Shaping a nanobody against a bacterial peroxiredoxin

A glutamate sits on a helix just ahead of a serine and two leucines, a negative charge beside a stretch of greasy side chains. It belongs to a bacterial thioredoxin-dependent peroxiredoxin, the target of this 121-residue nanobody. The structures and binding outcomes described here all came from computation, and none was measured.

The target sequence, possibly one domain of the protein: MLNQKIREVIAQFRRELPPELSALIEQGAGEISALDISERALGAGAIAPVFSLANQNGQPRTLADYLARGPVVLTFYRGIWCPYCNLQIHEYAQRLDEIRSAGAQLVALSPEKPQAMEIYLANGVDESLLAGAPENVPFDILHDERNAVARAFGLVFTLPESHRRLLSMLKVDVVAANGDDSFAFPDPATYVIAPNGVIAWAFVPNNYRRRAEVEHIIKAVHGLVA

The starting nanobody: QVQLVESGGGLVQAGGSLRLSCAASGFVFRDYFMHWYRQAPGKEREWVAAIGGGGGRAHYADSVKGRFTISRDNAKNTVYLQMNSLKPEDTAVYYCNVKSPKGPLLGEQYWGQGTQVTVSA

This is the structural model for those sequences.
Amino acid sequence: MLNQKIREVIAQFRRELPPELSALIEQGAGEISALDISERALGAGAIAPVFSLANQNGQPRTLADYLARGPVVLTFYRGIWCPYCNLQIHEYAQRLDEIRSAGAQLVALSPEKPQAMEIYLANGVDESLLAGAPENVPFDILHDERNAVARAFGLVFTLPESHRRLLSMLKVDVVAANGDDSFAFPDPATYVIAPNGVIAWAFVPNNYRRRAEVEHIIKAVHGLVA
Amino acid sequence: QVQLVESGGGLVQAGGSLRLSCAASGFVFRDYFMHWYRQAPGKEREWVAAIGGGGGRAHYADSVKGRFTISRDNAKNTVYLQMNSLKPEDTAVYYCNVKSPKGPLLGEQYWGQGTQVTVSA
Repeated sequence: MLNQKIREVIAQFRRELPPELSALIEQGAGEISALDISERALGAGAIAPVFSLANQNGQPRTLADYLARGPVVLTFYRGIWCPYCNLQIHEYAQRLDEIRSAGAQLVALSPEKPQAMEIYLANGVDESLLAGAPENVPFDILHDERNAVARAFGLVFTLPESHRRLLSMLKVDVVAANGDDSFAFPDPATYVIAPNGVIAWAFVPNNYRRRAEVEHIIKAVHGLVA
Repeated sequence: QVQLVESGGGLVQAGGSLRLSCAASGFVFRDYFMHWYRQAPGKEREWVAAIGGGGGRAHYADSVKGRFTISRDNAKNTVYLQMNSLKPEDTAVYYCNVKSPKGPLLGEQYWGQGTQVTVSA
């Protein structure tokens, strides 16, 4: 289960990280949780905002084109520097055939430029954060420039100062990688959008260290009436 | 003990080629990104290329893309830099580097002693 793997990483960090880093992580996690993003984000029953964005290969993609092929699983993630995002994307890639067999297309949105990996490596990122990132992602990752789509879903927050300090200490240059100096990031929400454009199911965690399980996504896709 | 030992530098004419090697020891080599950096006289050290563990995806600075190829042999704990179409501005000491080989976040960096590459006009 994805969230169990995430809990194992959290437990490892608590055991092994210097107390200063552990304190910054937990302070920011509490601050993010207190924003109550789930209360203002779009939920089931809302009409999904439309978009036209480039994928990792520079090809244009629209929500309408995805919906013409069936339900859409739309997931937001913070970046390849986030170990929990990497666990999630890896899990979804490994289980992509299950999602597609249920009739859905999977697409991810991130504020990161396609060149983010090279930017991080050139700037000396702590590469332990990049462990587990899939080498090839077999689904579209759309560049949500300046979080325009995430903002329309009500998912955007400003990274708390504790986590900005954490990223600085780990040499994660999100300003360069995102092309945006606002420190805005999406809640790592996942949506199932019906072919008619209505959100059928939403997972919007206040705890950014929780992610939608594939089993729940598939159940939501199967619950749709064609 | 983490150790990195570069070799293969030398003097070459512009347009020529060199192959650098870095022998690594003291950590589980296949688990980590390996890097090449370079430092020209009077300049700051700059990143050149990196290669991931496992499947070994390669990444390059814009200034060397298409001319340099990074590779690794996990059985020999060795990373290579094949440098083609060399230019005088490639003249530098080239360093092998690994980050955080012994621990979680904020681990130490380790550097080799460097190998000199000189490209004559």

Numbering runs sequentially along each chain rather than following an antibody scheme. In the starting model, that glutamate, the target's E127, formed a hydrogen bond with the binder's H35 in CDR1, while neighbouring F33 lay against target L121, E127 and L130. Framework residue W47 rested on target L121 and A122. CDR2 reached the target's E118 and E135, and CDR3 covered a hydrophobic patch including target L17, L21, M169 and L170. Each round tested substitutions in the binder against the baseline, the best design up to that point.

Round 1 tried L105H in CDR3, and predicted binding was essentially unchanged. The leucine had nestled against the target's L17, D126, L129 and L170, whereas the more polar histidine found no stable partner. The binder's L106 also lost its backbone hydrogen bond to target D126 and its contact with M169. The contacts do not explain why these losses cost so little. The baseline stayed.

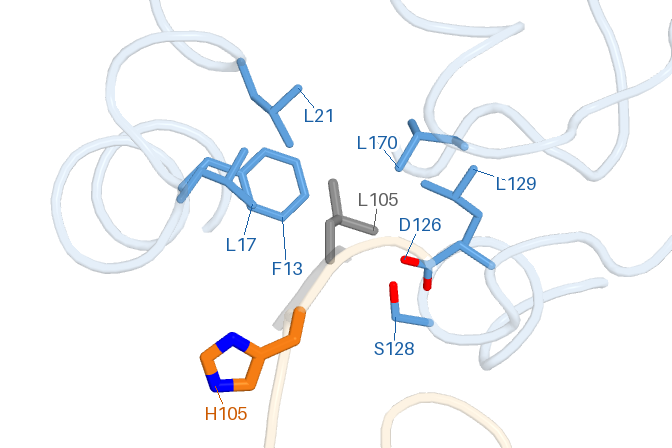
L105H near target L17, D126, L129 and L170, with the old side chain gray, the new one orange and target residues blue. Each close-up shows one of several predicted models, with close polar atoms joined by dashes; only those that persist from model to model count as bonds in the text.

Round 2 combined F33Y+L105M, which was predicted to impair binding. Tyrosine added a hydroxyl to the ring lying on target L121, E127 and L130, and methionine put a more flexible chain in the CDR3 patch. The variant could not be placed reliably on the target, so neither conservative change could be singled out, and both were dropped.

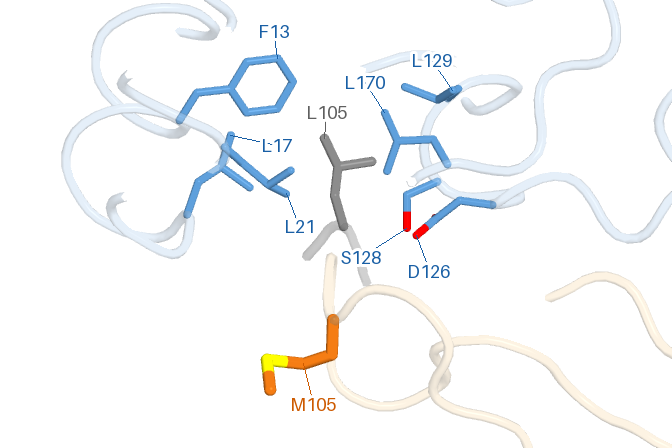
L105M laid onto the earlier pose, near target L17, L129 and L170.

In round 3, F33K+G55I was also expected to impair binding. Lysine might seem a good partner for the target's E127, but it removed an aromatic face from two target leucines. Isoleucine added bulk to a CDR2 glycine that had only grazed target E135. Either could have mattered, and no dependable model of the complex emerged.

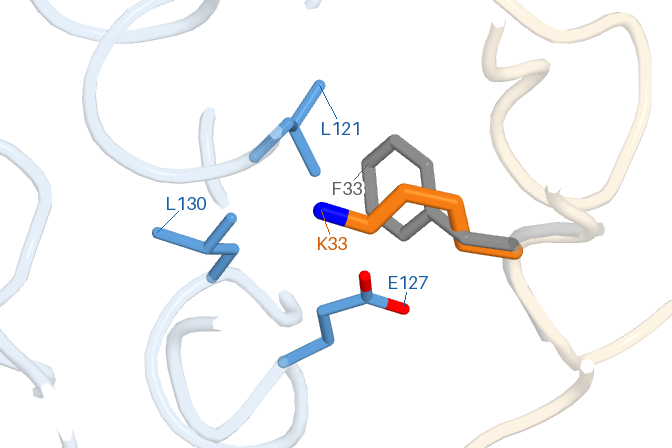
F33K laid onto the earlier pose, beside target L121, E127 and L130.

Round 4 brought R57I+L106P and a prediction of impaired binding. In CDR2, R57 had hydrogen bonded to the backbone of target E135. In CDR3, L106 had touched target L21, M169 and L170 and bonded to D126 through its own backbone. Isoleucine has no polar side-chain group and proline no backbone NH, so both sites may have suffered, though the variant's position was too uncertain to tell.

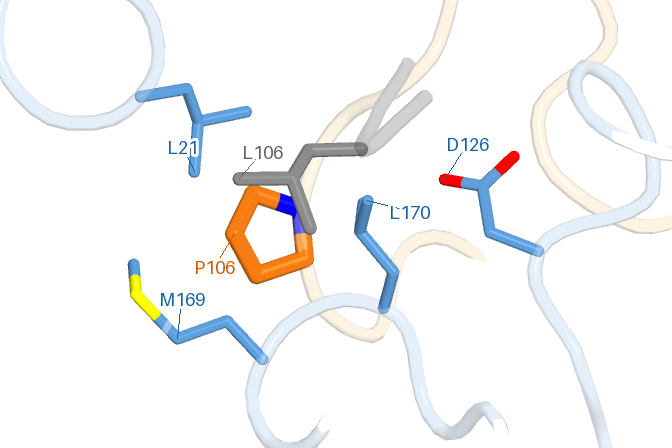
L106P with target L21, D126, M169 and L170.

R57G, in round 5, left predicted binding about level. Glycine merely brushed the target's E135, giving up the arginine's hydrogen bond, and binder L106 again lost its links to target D126 and M169. The arginine side chain therefore seemed dispensable, but removing it earned nothing, and the baseline was kept.

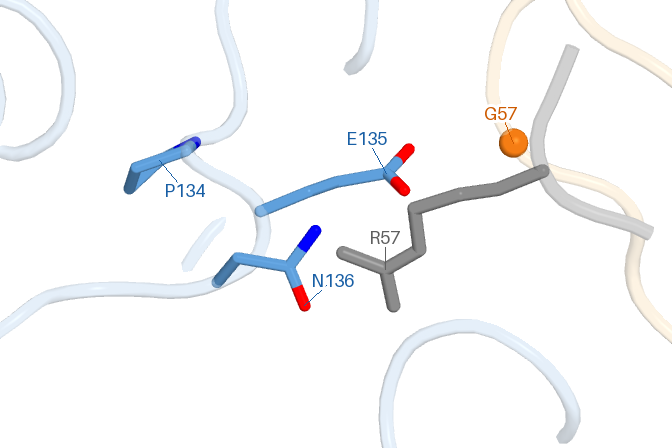
R57G beside target P134, E135 and N136.

Round 6 tested P104A+L105S, with no appreciable effect on predicted binding. The proline had leaned on target L17, next to the leucine's hydrophobic contacts. Neither smaller replacement held on to the target, and the backbone bond from binder L106 to target D126 disappeared. Together with round 1, this suggested that the starting design depended little on these two side chains. Neither substitution was adopted.

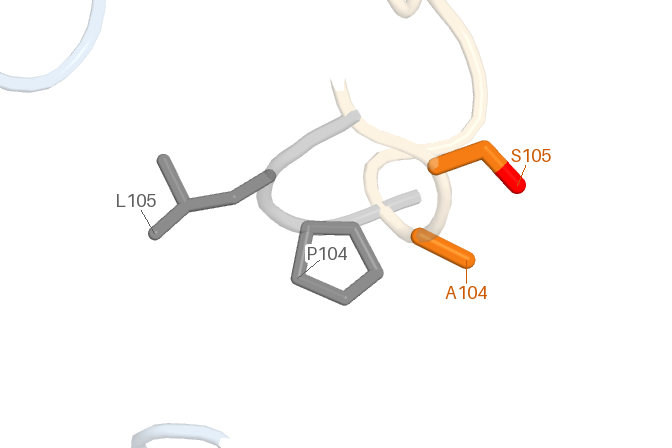
P104A+L105S, with the old binder laid onto the new pose and no target residue near enough to draw.

For round 7, F33K+L105W was predicted to impair binding severely. Lysine again replaced the ring over target L121 and L130, while tryptophan brought the largest side chain to the patch around target L17 and L129. No trustworthy arrangement was found. Both designs containing K33 had now fared poorly, which cast suspicion on a charge there without isolating it.

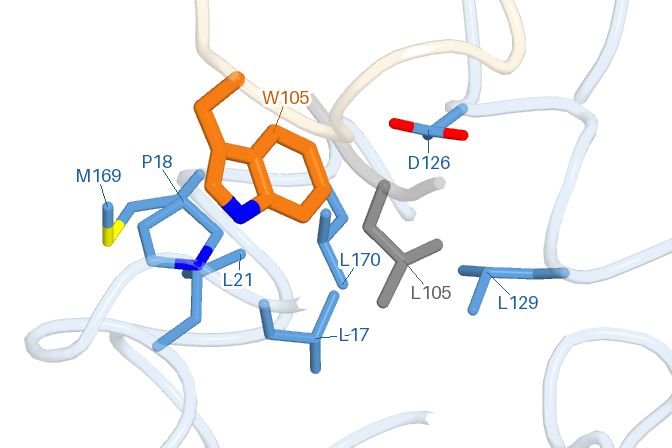
L105W laid onto the earlier pose, among target L17, L21, L129 and L170.

H59L+Q109S followed in round 8 and impaired binding in the prediction. The CDR2 histidine had lain against target M117, E118 and L121 and hydrogen bonded to E118, a bond leucine's side chain cannot make. Q109 in CDR3 had no lasting target contact. That made the histidine the likelier loss, although the paired change and an unresolved complex left this an inference.

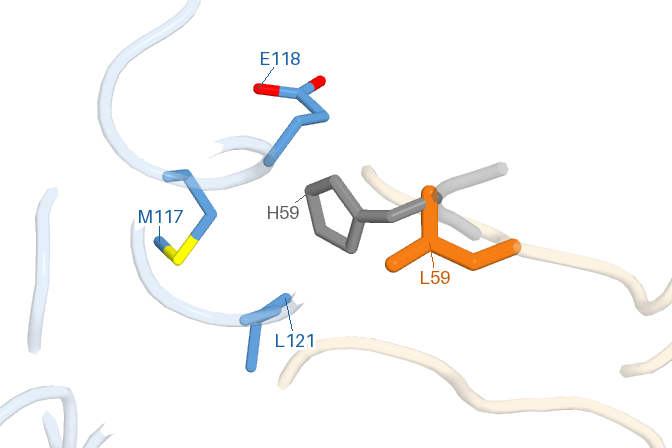
H59L next to target M117, E118 and L121.

Round 9 tried R57L alone, and it was predicted to impair binding. Since glycine had been tolerated, losing the arginine's bond to target E135 was an insufficient explanation. A branched, purely aliphatic side chain may fit badly beside this polar loop, which would also agree with the isoleucine in round 4. The model offered no reliable placement to check that idea.

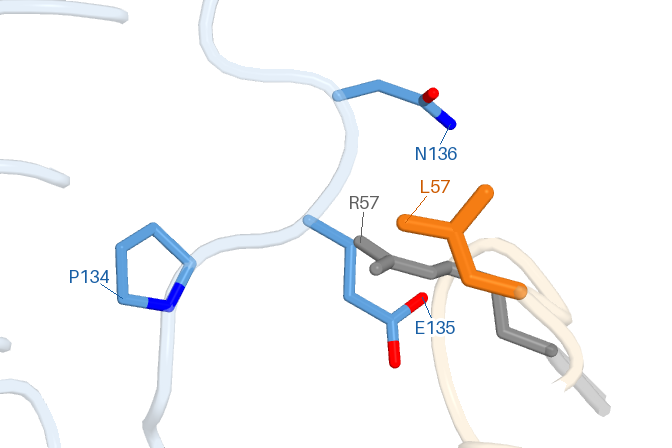
R57L alongside target P134, E135 and N136.

With K99L in round 10, the model again predicted impaired binding. This CDR3 lysine had rested on the target's G124, close in sequence to the acidic D126 and E127. Leucine may have removed a useful positive charge, but the lysine's modest contact did not by itself explain the result, and the variant's docking was uncertain.

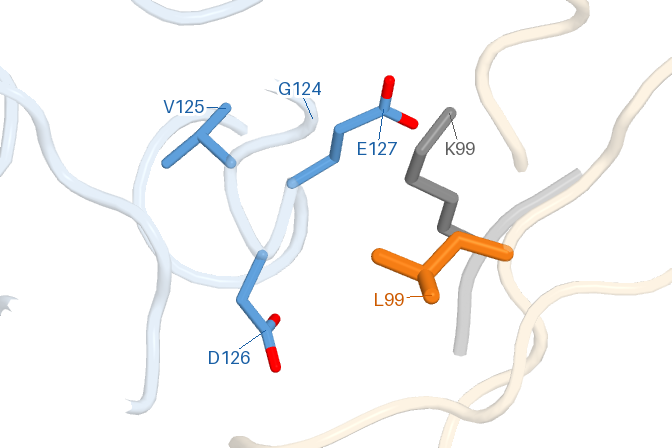
K99L near target G124, V125, D126 and E127.

Round 11 paired R57G+K99Y, and the expected impairment of binding was large. The complex had no convincing geometry. Because R57G alone had been neutral, suspicion fell on the tyrosine replacing the lysine at target G124. Like leucine, it lacked the charge and slender shape that may suit this acidic stretch. The starting design remained the baseline.

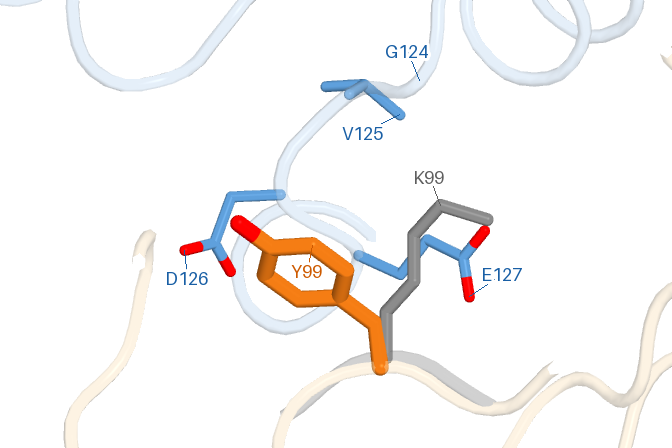
K99Y laid onto the earlier pose, near target G124, D126 and E127.

Round 12 introduced R57Y, which was predicted to improve binding. Where arginine had touched only target E135, tyrosine lay against M117 and L121 as well, and its backbone hydrogen bonded to E135. The nanobody shifted. Its G53 and G54 gained backbone bonds to target E135, and its Y32 met target A131, while F33 left target E127 and W47 left L121 and A122. A flat ring with a polar tip apparently suited this boundary between helix and loop better than leucine had. R57Y entered the baseline.

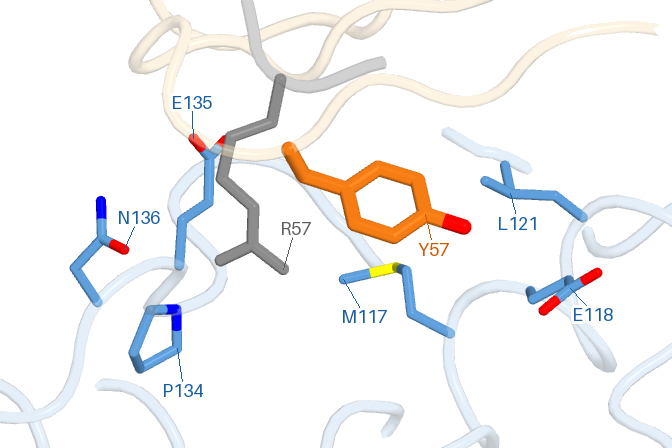
R57Y with target M117, L121, E135 and N136.

In round 13, G56P was predicted to impair binding sharply. The CDR2 glycine had made a backbone hydrogen bond to target E135. Proline cannot donate such a bond and restricts backbone angles, so it plausibly disrupted the glycine-rich turn that held this glutamate. No credible complex was obtained, and the glycine stayed.

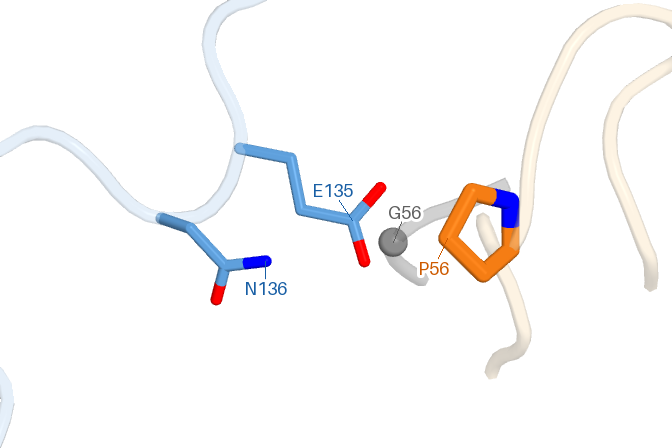
G56P beside target E135 and N136.

Round 14 tested G52R+P104K, and the prediction was a large improvement in binding. The CDR2 glycine had hardly reached target E135. Arginine formed a salt bridge with it and hydrogen bonded to the backbone of target L130, A131 and A133, a good use of a long side chain with several donors. In CDR3, lysine gave up the proline's contacts with target L17 and L21 and only skimmed D126 and S128.

The nanobody moved again. Its F33 regained target E127 but left M117 and L130, W47 returned to target L121 and A122, and Y32 left target A131. The contacts pointed to the arginine as the main contributor, though the pair was not separated. Both substitutions were carried forward.

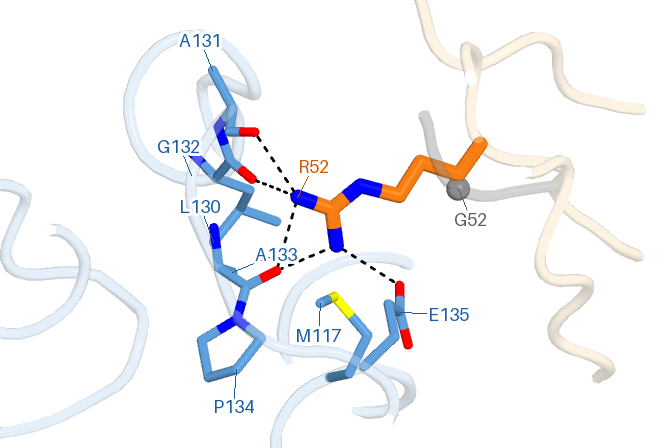
G52R with target L130, A131, A133 and E135.

A50D+R52I, in round 15, was expected to impair binding greatly. Isoleucine could reproduce neither the arginine's salt bridge nor its bonds to the target backbone. Aspartate put a negative charge where a CDR2 alanine had lightly touched target L121. Both were plausible liabilities, and with no dependable placement their effects could not be separated. The baseline held.

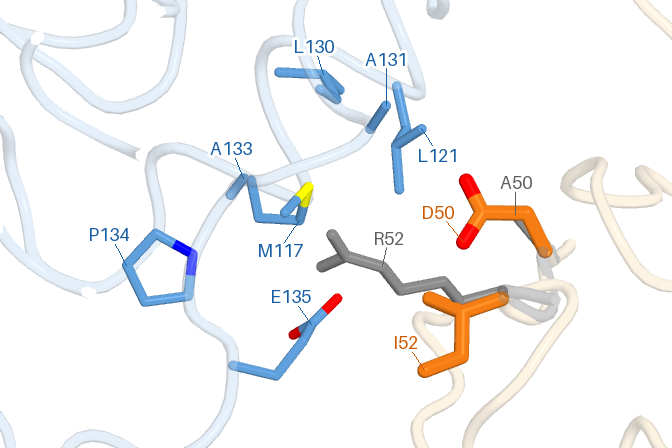
A50D+R52I laid onto the earlier pose, near target L121, L130, A133 and E135.

Round 16 combined F33W+L105F and was predicted to improve binding. Tryptophan kept the contacts with target L121 and E127 and extended to M117. Phenylalanine retained target L17, S128 and L129, trading L21 and L170 for F13. Larger aromatic surfaces may have fitted these mostly hydrophobic spots better, although neither could be credited alone. Both joined the baseline.

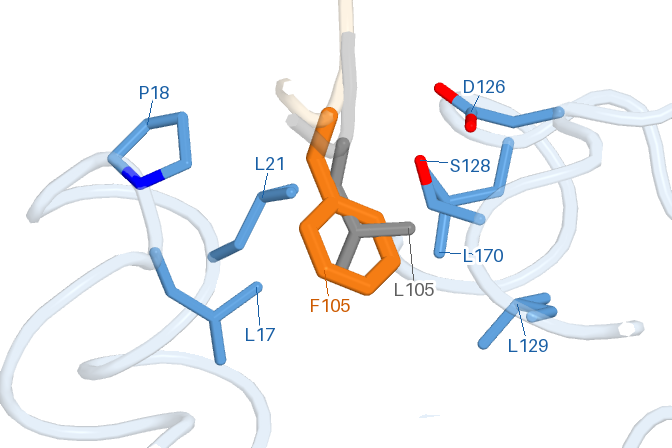
L105F among target L17, L21, S128 and L129.

Round 17 tried R52H, which impaired predicted binding. Histidine made no steady contact with the target, losing the salt bridge to E135 and the backbone bonds to L130, A131 and A133. Shorter and mostly uncharged, it probably could not span the loop. This single substitution supported the importance of the arginine, which was retained.

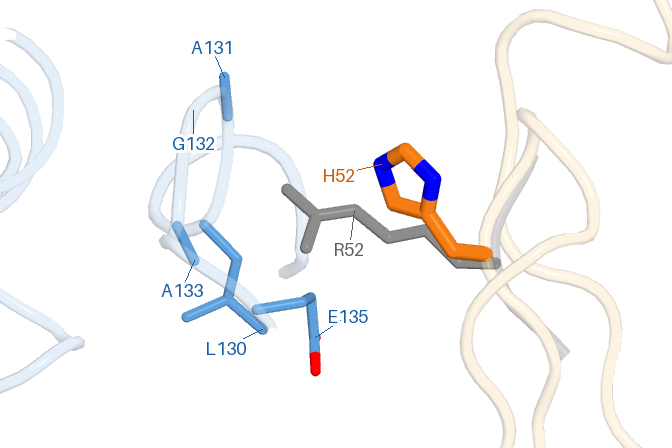
R52H near target L130, A131, A133 and E135.

The best design overall came from round 16 and carried F33W+G52R+R57Y+P104K+L105F. It was predicted to bind far better than the start, with a confidently modelled interface.

Its sequence: QVQLVESGGGLVQAGGSLRLSCAASGFVFRDYWMHWYRQAPGKEREWVAAIRGGGGYAHYADSVKGRFTISRDNAKNTVYLQMNSLKPEDTAVYYCNVKSPKGKFLGEQYWGQGTQVTVSA

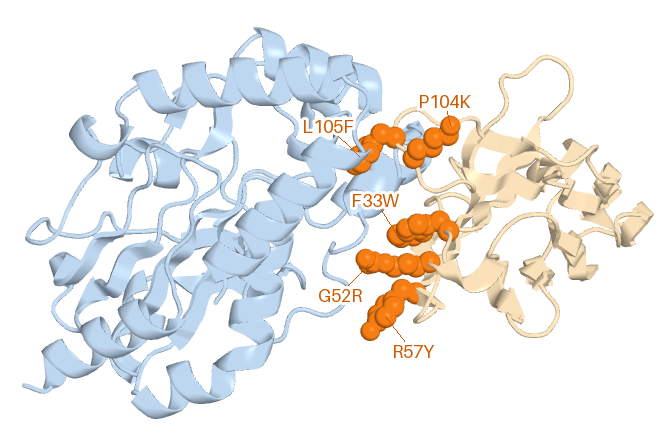
The final complex, with the target pale blue, the binder pale orange and side chains that differ from the start as orange spheres.

For this target, the predictions favor a CDR2 that grips the loop around E135. That means arginine at binder position 52, reaching both the glutamate and the nearby backbone, a flexible glycine at 56, and tyrosine at 57, which ended up against target E135 and hydrogen bonded to N136. On the helical surface, they favor aromatic residues at binder 33 and 47 over target L121, with histidines at 35 and 59 bonding to target E127 and E118, although 35 and 47 were never varied. In CDR3, the best model kept lysine at 99 beside target G124 and E127, and set hydrophobic F105 and L106 on the patch formed by target F13, L17, L21, L129, M169 and L170.

The predictions argue against histidine at binder 52, proline at 56, and leucine at 57 or 99. Lysine at 33, aspartate at 50, isoleucine at 52 or 57, leucine at 59, tyrosine at 99 and proline at 106 also look risky, with the caveat that each was tested only alongside another substitution.